The target is a DUF4031 domain-containing protein from Actinomycetes (its residues carry no prefix): MTVYVDDMRRRANLTGRPARWSHLMADGPYAHDQLMQAALDLGLRPEWIQHEGTHREHFDVTETVRQCAIAAGIAEPISYPRQTGELLARKRITHLDTQETR

Starting antibody Fv (heavy chain H:, light chain L:, each numbered sequentially): VH: EVQLVQSGAEVKKPGASVKVSCKASGYTFEAQDISWVRQAPGQRLEWMGYIEPLDGTTKYNEKFTGRVTITRDTSASTAYMELSSLRSEDTAVYYCARIVFIKFSFQIGALDYWGQGTLVTVSS VL: DIQMTQSPSSLSASVGDRVTITCRASQDINNFLNWYQQKPGKAPKLLLYYADILESGVPSRFSGSGSGTDYTLTISSLQPEDFATYFCQQSLSTSLTFGGGTKVEIK

None of these binders was made or assayed, so every structure and binding effect is a prediction.

Trial 1. How does the starting design, the first reference, respond to H:Val100 to Phe and H:Asp112 to Glu in CDR-H3, with framework L:Tyr49 to His?

Result: The variant ranks lower. In the reference, H:Val100 lies against target Arg45 and Trp48, H:Asp112 forms a salt bridge with Arg45, and L:Tyr49 hydrogen-bonds to Glu47. Larger side chains may crowd this patch, but the variant cannot be placed reliably.

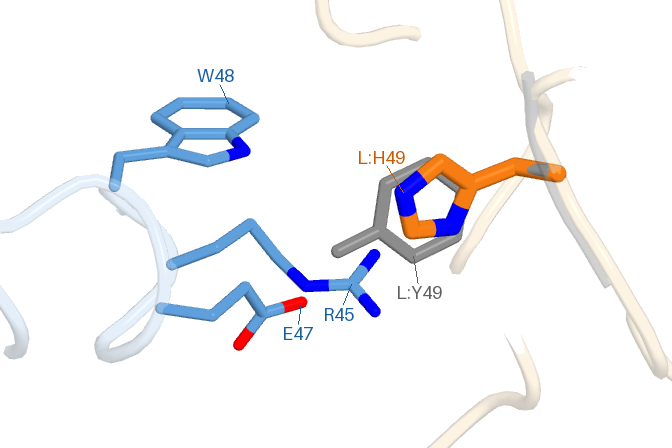
L:Tyr49 to His near Arg45, Glu47 and Trp48, with the old side chain gray, the new orange and target residues blue. These views use one predicted model apiece and draw its polar contacts as dashes; the discussion ignores those that don't recur across predictions.

Trial 2. What does H:Gln107 to Pro do in CDR-H3?

Result: The change is predicted to be harmful. Glutamine contacts target Thr15 and Arg17 and hydrogen-bonds to the Arg17 backbone. Proline lacks a polar side chain and restricts the loop, either of which might explain why no dependable binding geometry emerges.

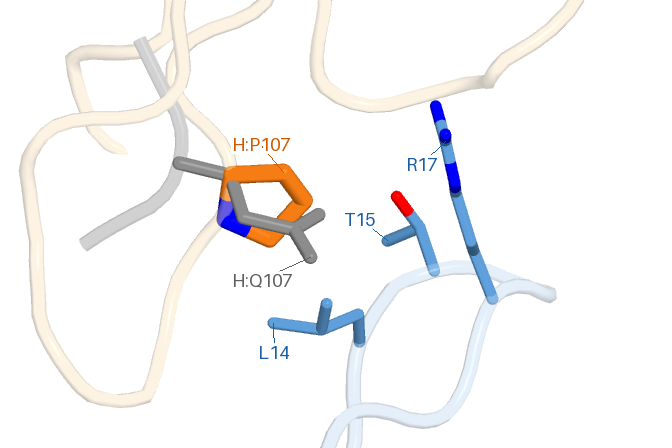
H:Gln107 to Pro beside target Leu14, Thr15 and Arg17.

Trial 3. What follows from H:Tyr27 to Leu, H:Ser105 to Tyr and L:Glu55 to Gly?

Result: A weaker binder is expected, and its placement is uncertain. Both original heavy-chain residues only graze the target, whereas L:Glu55 in CDR-L2 forms a salt bridge with Arg45. Losing that charge is a plausible cause, though it is not isolated.

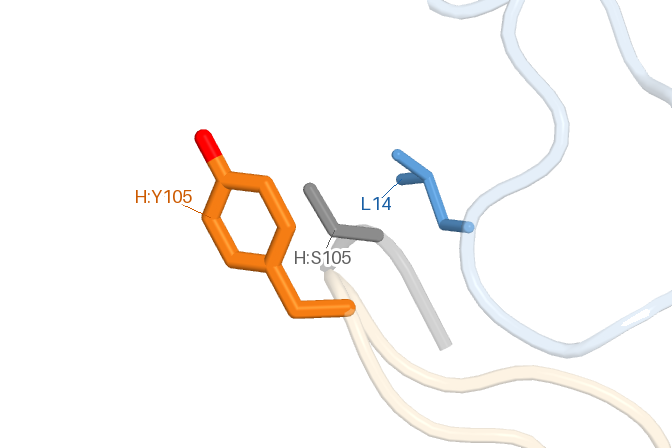
H:Ser105 to Tyr beside target Leu14.

Trial 4. How does H:Thr28 to Val in CDR-H1 fare with H:Ile102 to Gly and H:Lys103 to Leu in CDR-H3?

Result: This design ranks higher and becomes the reference. H:Val28 keeps the backbone hydrogen bond to target Asp41, giving up threonine's additional bond and its Leu42 contact. H:Leu103 touches Gln50 as well as Trp48, while H:Gly102 brushes Trp21, Trp48 and Asp60. Nearby, H:Phe104 gains Arg10, Ala12 and Trp21, although H:Phe106 leaves Leu14 and H:Gln107 stops resting on Arg17. Glycine may let the loop resettle, but the changes share the credit.

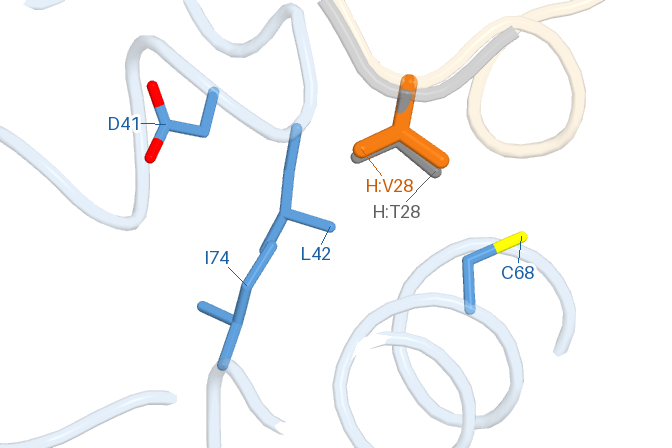
H:Thr28 to Val among target Asp41, Leu42, Cys68 and Ile74.

Trial 5. What is the effect of H:Gln32 to Phe in CDR-H1?

Result: It is far inferior by the score, with no trustworthy model of the complex. Glutamine hydrogen-bonds to the backbone of target Leu42 and rests against Gly43. A phenyl ring cannot make that bond and is probably ill suited to the exposed backbone at this helix end.

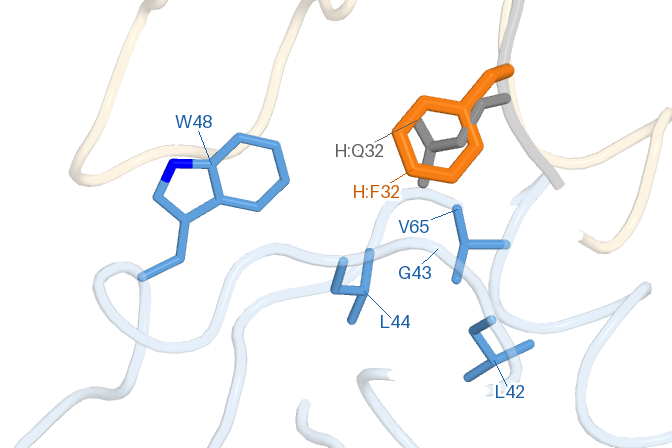
H:Gln32 to Phe near target Leu42, Gly43 and Leu44.

Trial 6. What happens with H:Val28 to Lys, H:Phe104 to Ile and L:Glu55 to Asp?

Result: The combination is predicted to be helpful, and all three changes enter the reference. The longer H:Lys28 keeps the Asp41 backbone bond and reaches target Cys68 and Ala72, while H:Leu54 loses Cys68. H:Ile104 gives up Ala12 but retains Arg10, Trp21 and Asp60, and L:Asp55 preserves the Arg45 salt bridge. Lysine's reach may contribute, though its share is unknown.

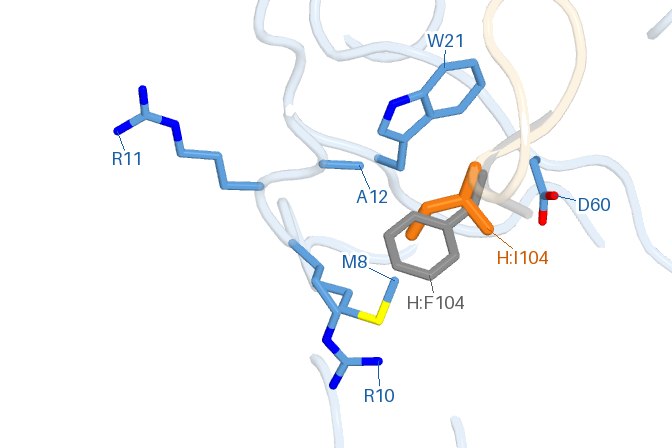
H:Phe104 to Ile among target Arg10, Ala12, Trp21 and Asp60.

Trial 7. How does H:Ala110 to Met in CDR-H3 compare?

Result: It is predicted to be harmless, ranking about level, and the reference keeps alanine. Methionine reaches target Arg45 and Trp48, where alanine has no lasting contact, and H:Gln107 gains Ala12. However, H:Ile108 loses Trp48, so gains and losses may cancel.

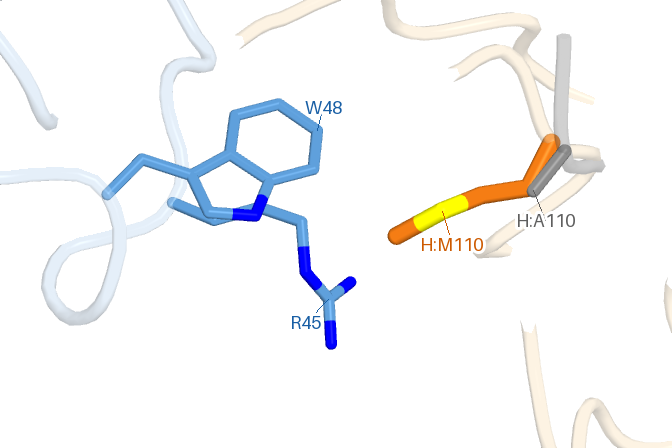
H:Ala110 to Met beside target Arg45 and Trp48.

Trial 8. What comes of H:Tyr50 to Phe, L:Asp55 to Tyr and L:Leu92 to Arg?

Result: The design ranks much lower and has no reliable placement. In the reference, H:Tyr50 skims target Arg17, L:Asp55 pairs with Arg45, and L:Leu92 in CDR-L3 bonds backbone to backbone with Gly16. Removing an acid and adding a positive charge probably suits this arginine-bearing surface poorly.

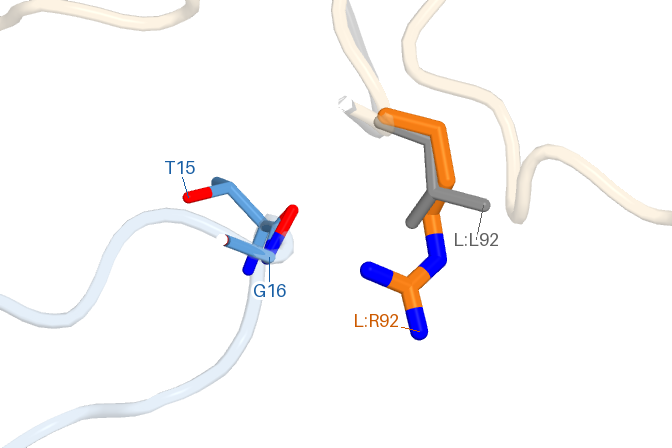
L:Leu92 to Arg, overlaid on the earlier design's pose, near target Thr15 and Gly16.

Trial 9. How does CDR-H3 respond to H:Val100 to Leu, H:Phe101 to Val and H:Ile104 to Met?

Result: This is expected to be a much weaker binder. The original residues cover target Trp48, Arg17 and the Arg10, Trp21 and Asp60 patch, respectively. All three replacements remain hydrophobic, suggesting that shape matters, but the modelled complex is too uncertain to locate the problem.

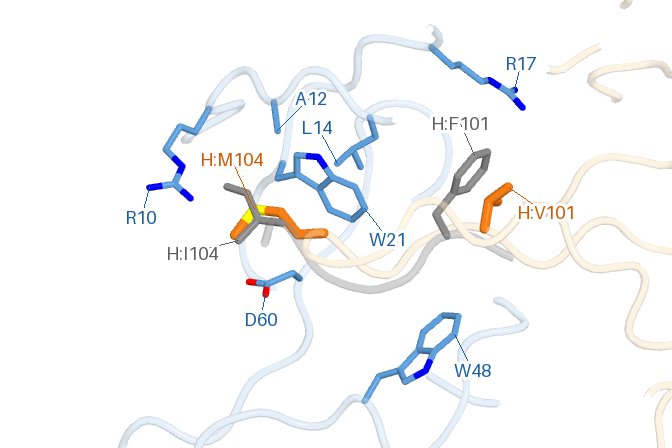
H:Ile104 to Met and H:Phe101 to Val near target Arg10, Arg17, Trp21 and Asp60.

Trial 10. What does H:Gln107 to Tyr do?

Result: Tyrosine is inferior by the score. It contacts target Leu14 in place of glutamine's Thr15 and Trp21. H:Leu103 also loses Gln50, and H:Ile104 loses its backbone hydrogen bond to Asp60, suggesting that the ring displaces neighboring parts of the loop.

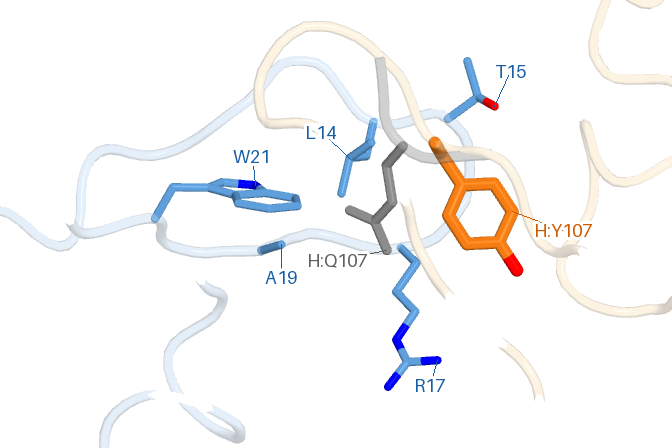
H:Gln107 to Tyr near target Leu14, Thr15 and Trp21.

Trial 11. What follows from H:Gly102 to Ala?

Result: The change is predicted to be very harmful. Alanine presses on target Trp48, which glycine only brushes, but H:Leu103 loses Gln50, H:Ile104 its Asp60 bond and H:Ile108 its Trp48 contact. The loop may need glycine's small size or backbone freedom to seat these neighbors.

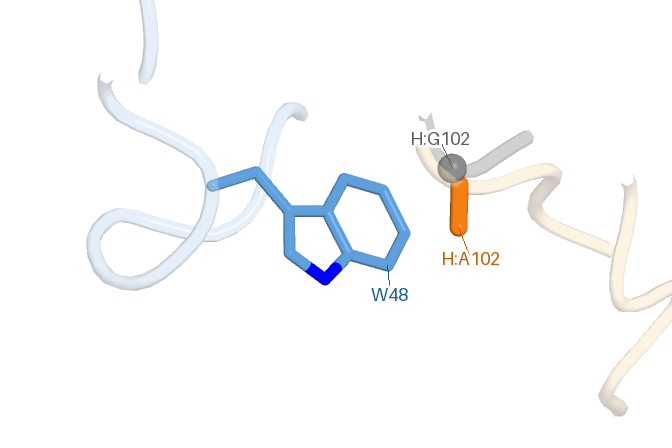
H:Gly102 to Ala beside target Trp48.

Trial 12. How do H:Tyr50 to Arg, H:Phe106 to Tyr and H:Asp112 to Leu fare together?

Result: They rank far lower, leaving the binding geometry unresolved. H:Phe106 has no stable contact to lose here. Likelier causes are leucine's inability to keep the salt bridge with target Arg45 and a new positive charge in CDR-H2 near Arg17.

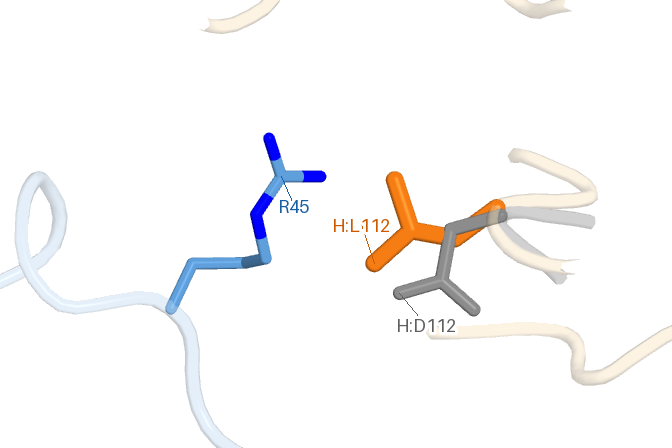
H:Asp112 to Leu beside target Arg45.

Trial 13. What is the effect of H:Ile99 to Leu in CDR-H3?

Result: Leucine is superior by the score and joins the reference. It lightly touches target Arg17, whereas isoleucine has no persistent contact, and H:Leu103 loses Gln50. These contacts do not readily explain the gain.

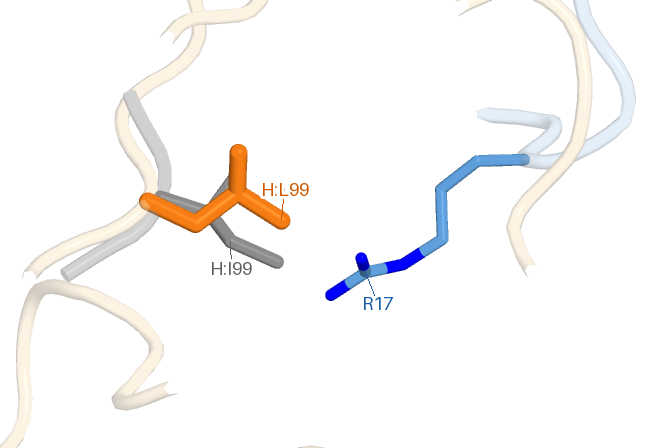
H:Ile99 to Leu beside target Arg17.

Trial 14. What happens with H:Lys28 to Val, H:Phe101 to Val and H:Gln107 to Pro?

Result: The variant is expected to bind more weakly. H:Val28 keeps its bond to target Asp41 but loses Cys68 and Ala72, and H:Val101 meets Leu14 instead of Arg17. Proline touches Leu14 and Thr15, without glutamine's Ala12 and Trp21 contacts or its bond to the Leu14 backbone. H:Tyr27 loses Gly43 and L:Leu92 its Gly16 bond. A hydrogen bond gained between L:Tyr49 and Glu47 apparently does not compensate.

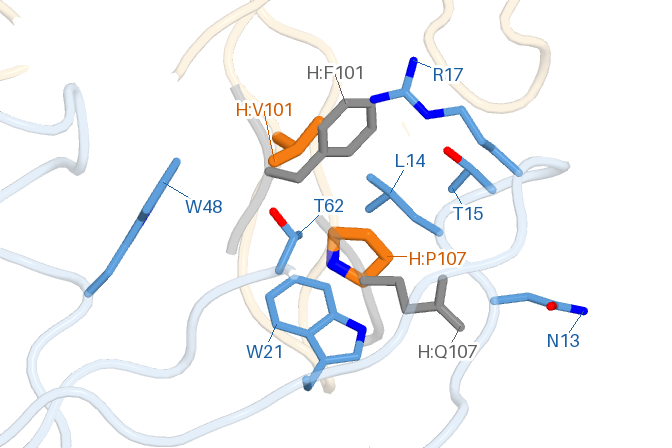
H:Gln107 to Pro and H:Phe101 to Val near target Leu14, Thr15, Arg17 and Trp21.

Trial 15. What comes of H:Tyr27 to Asp, H:Phe101 to Tyr and L:Ser91 to Thr?

Result: By the score this set is greatly inferior, and its fit is undetermined. In the reference, H:Tyr27 lies on target Gly43, H:Phe101 lies on Arg17, and L:Ser91 grazes Thr15. Losing the first ring or burying a hydroxyl on the second could be costly.

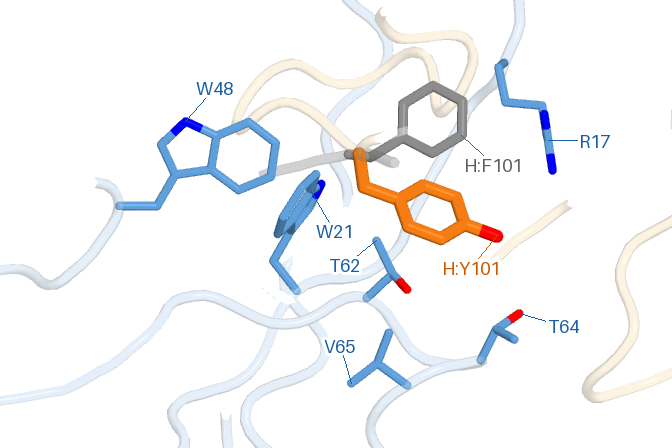
H:Phe101 to Tyr, overlaid on the earlier design's pose, near target Arg17, Trp21 and Trp48.

Trial 16. How does a design with H:Asp33 to Ala, H:Leu103 to Phe and H:Asp112 to Asn compare?

Result: It ranks much lower and yields no convincing complex. The two aspartates form salt bridges with target Arg17 and Arg45, respectively, which neutral replacements cannot keep. That loss probably matters, although a larger ring where H:Leu103 meets Trp48 may also contribute.

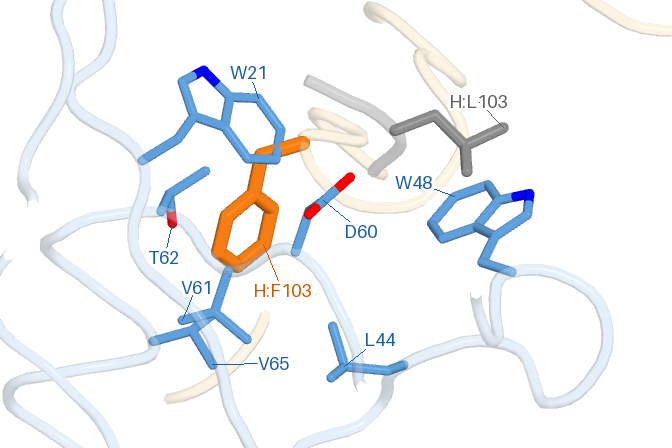
H:Leu103 to Phe, overlaid on the earlier design's pose, near target Trp21, Trp48 and Asp60.

Trial 17. What does H:Gly109 to Ser do in CDR-H3?

Result: A stronger binder is expected, and it becomes the reference. Neither residue holds a steady target contact, so the effect seems indirect, perhaps through loop shape. H:Phe106 takes over target Leu14 from H:Gln107, and H:Arg98 is no longer close to Arg45, which may ease repulsion.

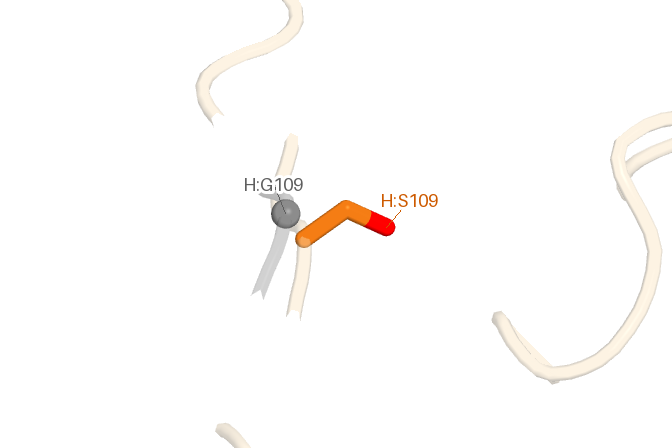
H:Gly109 to Ser, with no target residue near enough to draw.

The best design, which ranks far higher than the start and has a confidently predicted interface, is: VH: EVQLVQSGAEVKKPGASVKVSCKASGYKFEAQDISWVRQAPGQRLEWMGYIEPLDGTTKYNEKFTGRVTITRDTSASTAYMELSSLRSEDTAVYYCARLVFGLISFQISALDYWGQGTLVTVSS VL: DIQMTQSPSSLSASVGDRVTITCRASQDINNFLNWYQQKPGKAPKLLLYYADILDSGVPSRFSGSGSGTDYTLTISSLQPEDFATYFCQQSLSTSLTFGGGTKVEIK

It carries H:Lys28, H:Leu99, H:Gly102, H:Leu103, H:Ile104, H:Ser109 and L:Asp55.

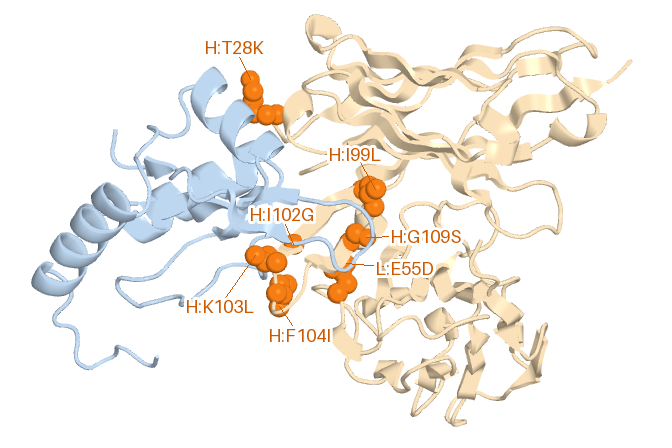
The final complex, with the target pale blue, the binder pale orange and side chains that differ from the start as orange spheres.

The predictions favor acids facing two target arginines: H:Asp33 and H:Glu52 at Arg17, and H:Asp112 and L:Asp55 at Arg45. The rings of H:Tyr50 and H:Phe101 also lie against Arg17. Aliphatic side chains cover the target's tryptophans, with H:Val100, H:Ile104 and H:Ile108 on Trp48 and H:Leu103 on Trp21 in the final model. Glutamine is favored at H:32, bonding to the Leu42 and Gly43 backbone, and at H:107, bonding to Thr15, Trp21 and the Arg17 backbone. H:Lys28 and L:Leu92 add main-chain bonds, while H:Leu99, H:Gly102 and H:Ser109 probably help by shaping CDR-H3.

Single changes argue against phenylalanine at H:32, alanine at H:102, and proline or tyrosine at H:107. With less certainty, since these changes come in groups, the predictions also disfavor neutralizing the acids, enlarging H:Val100 or replacing H:Phe101.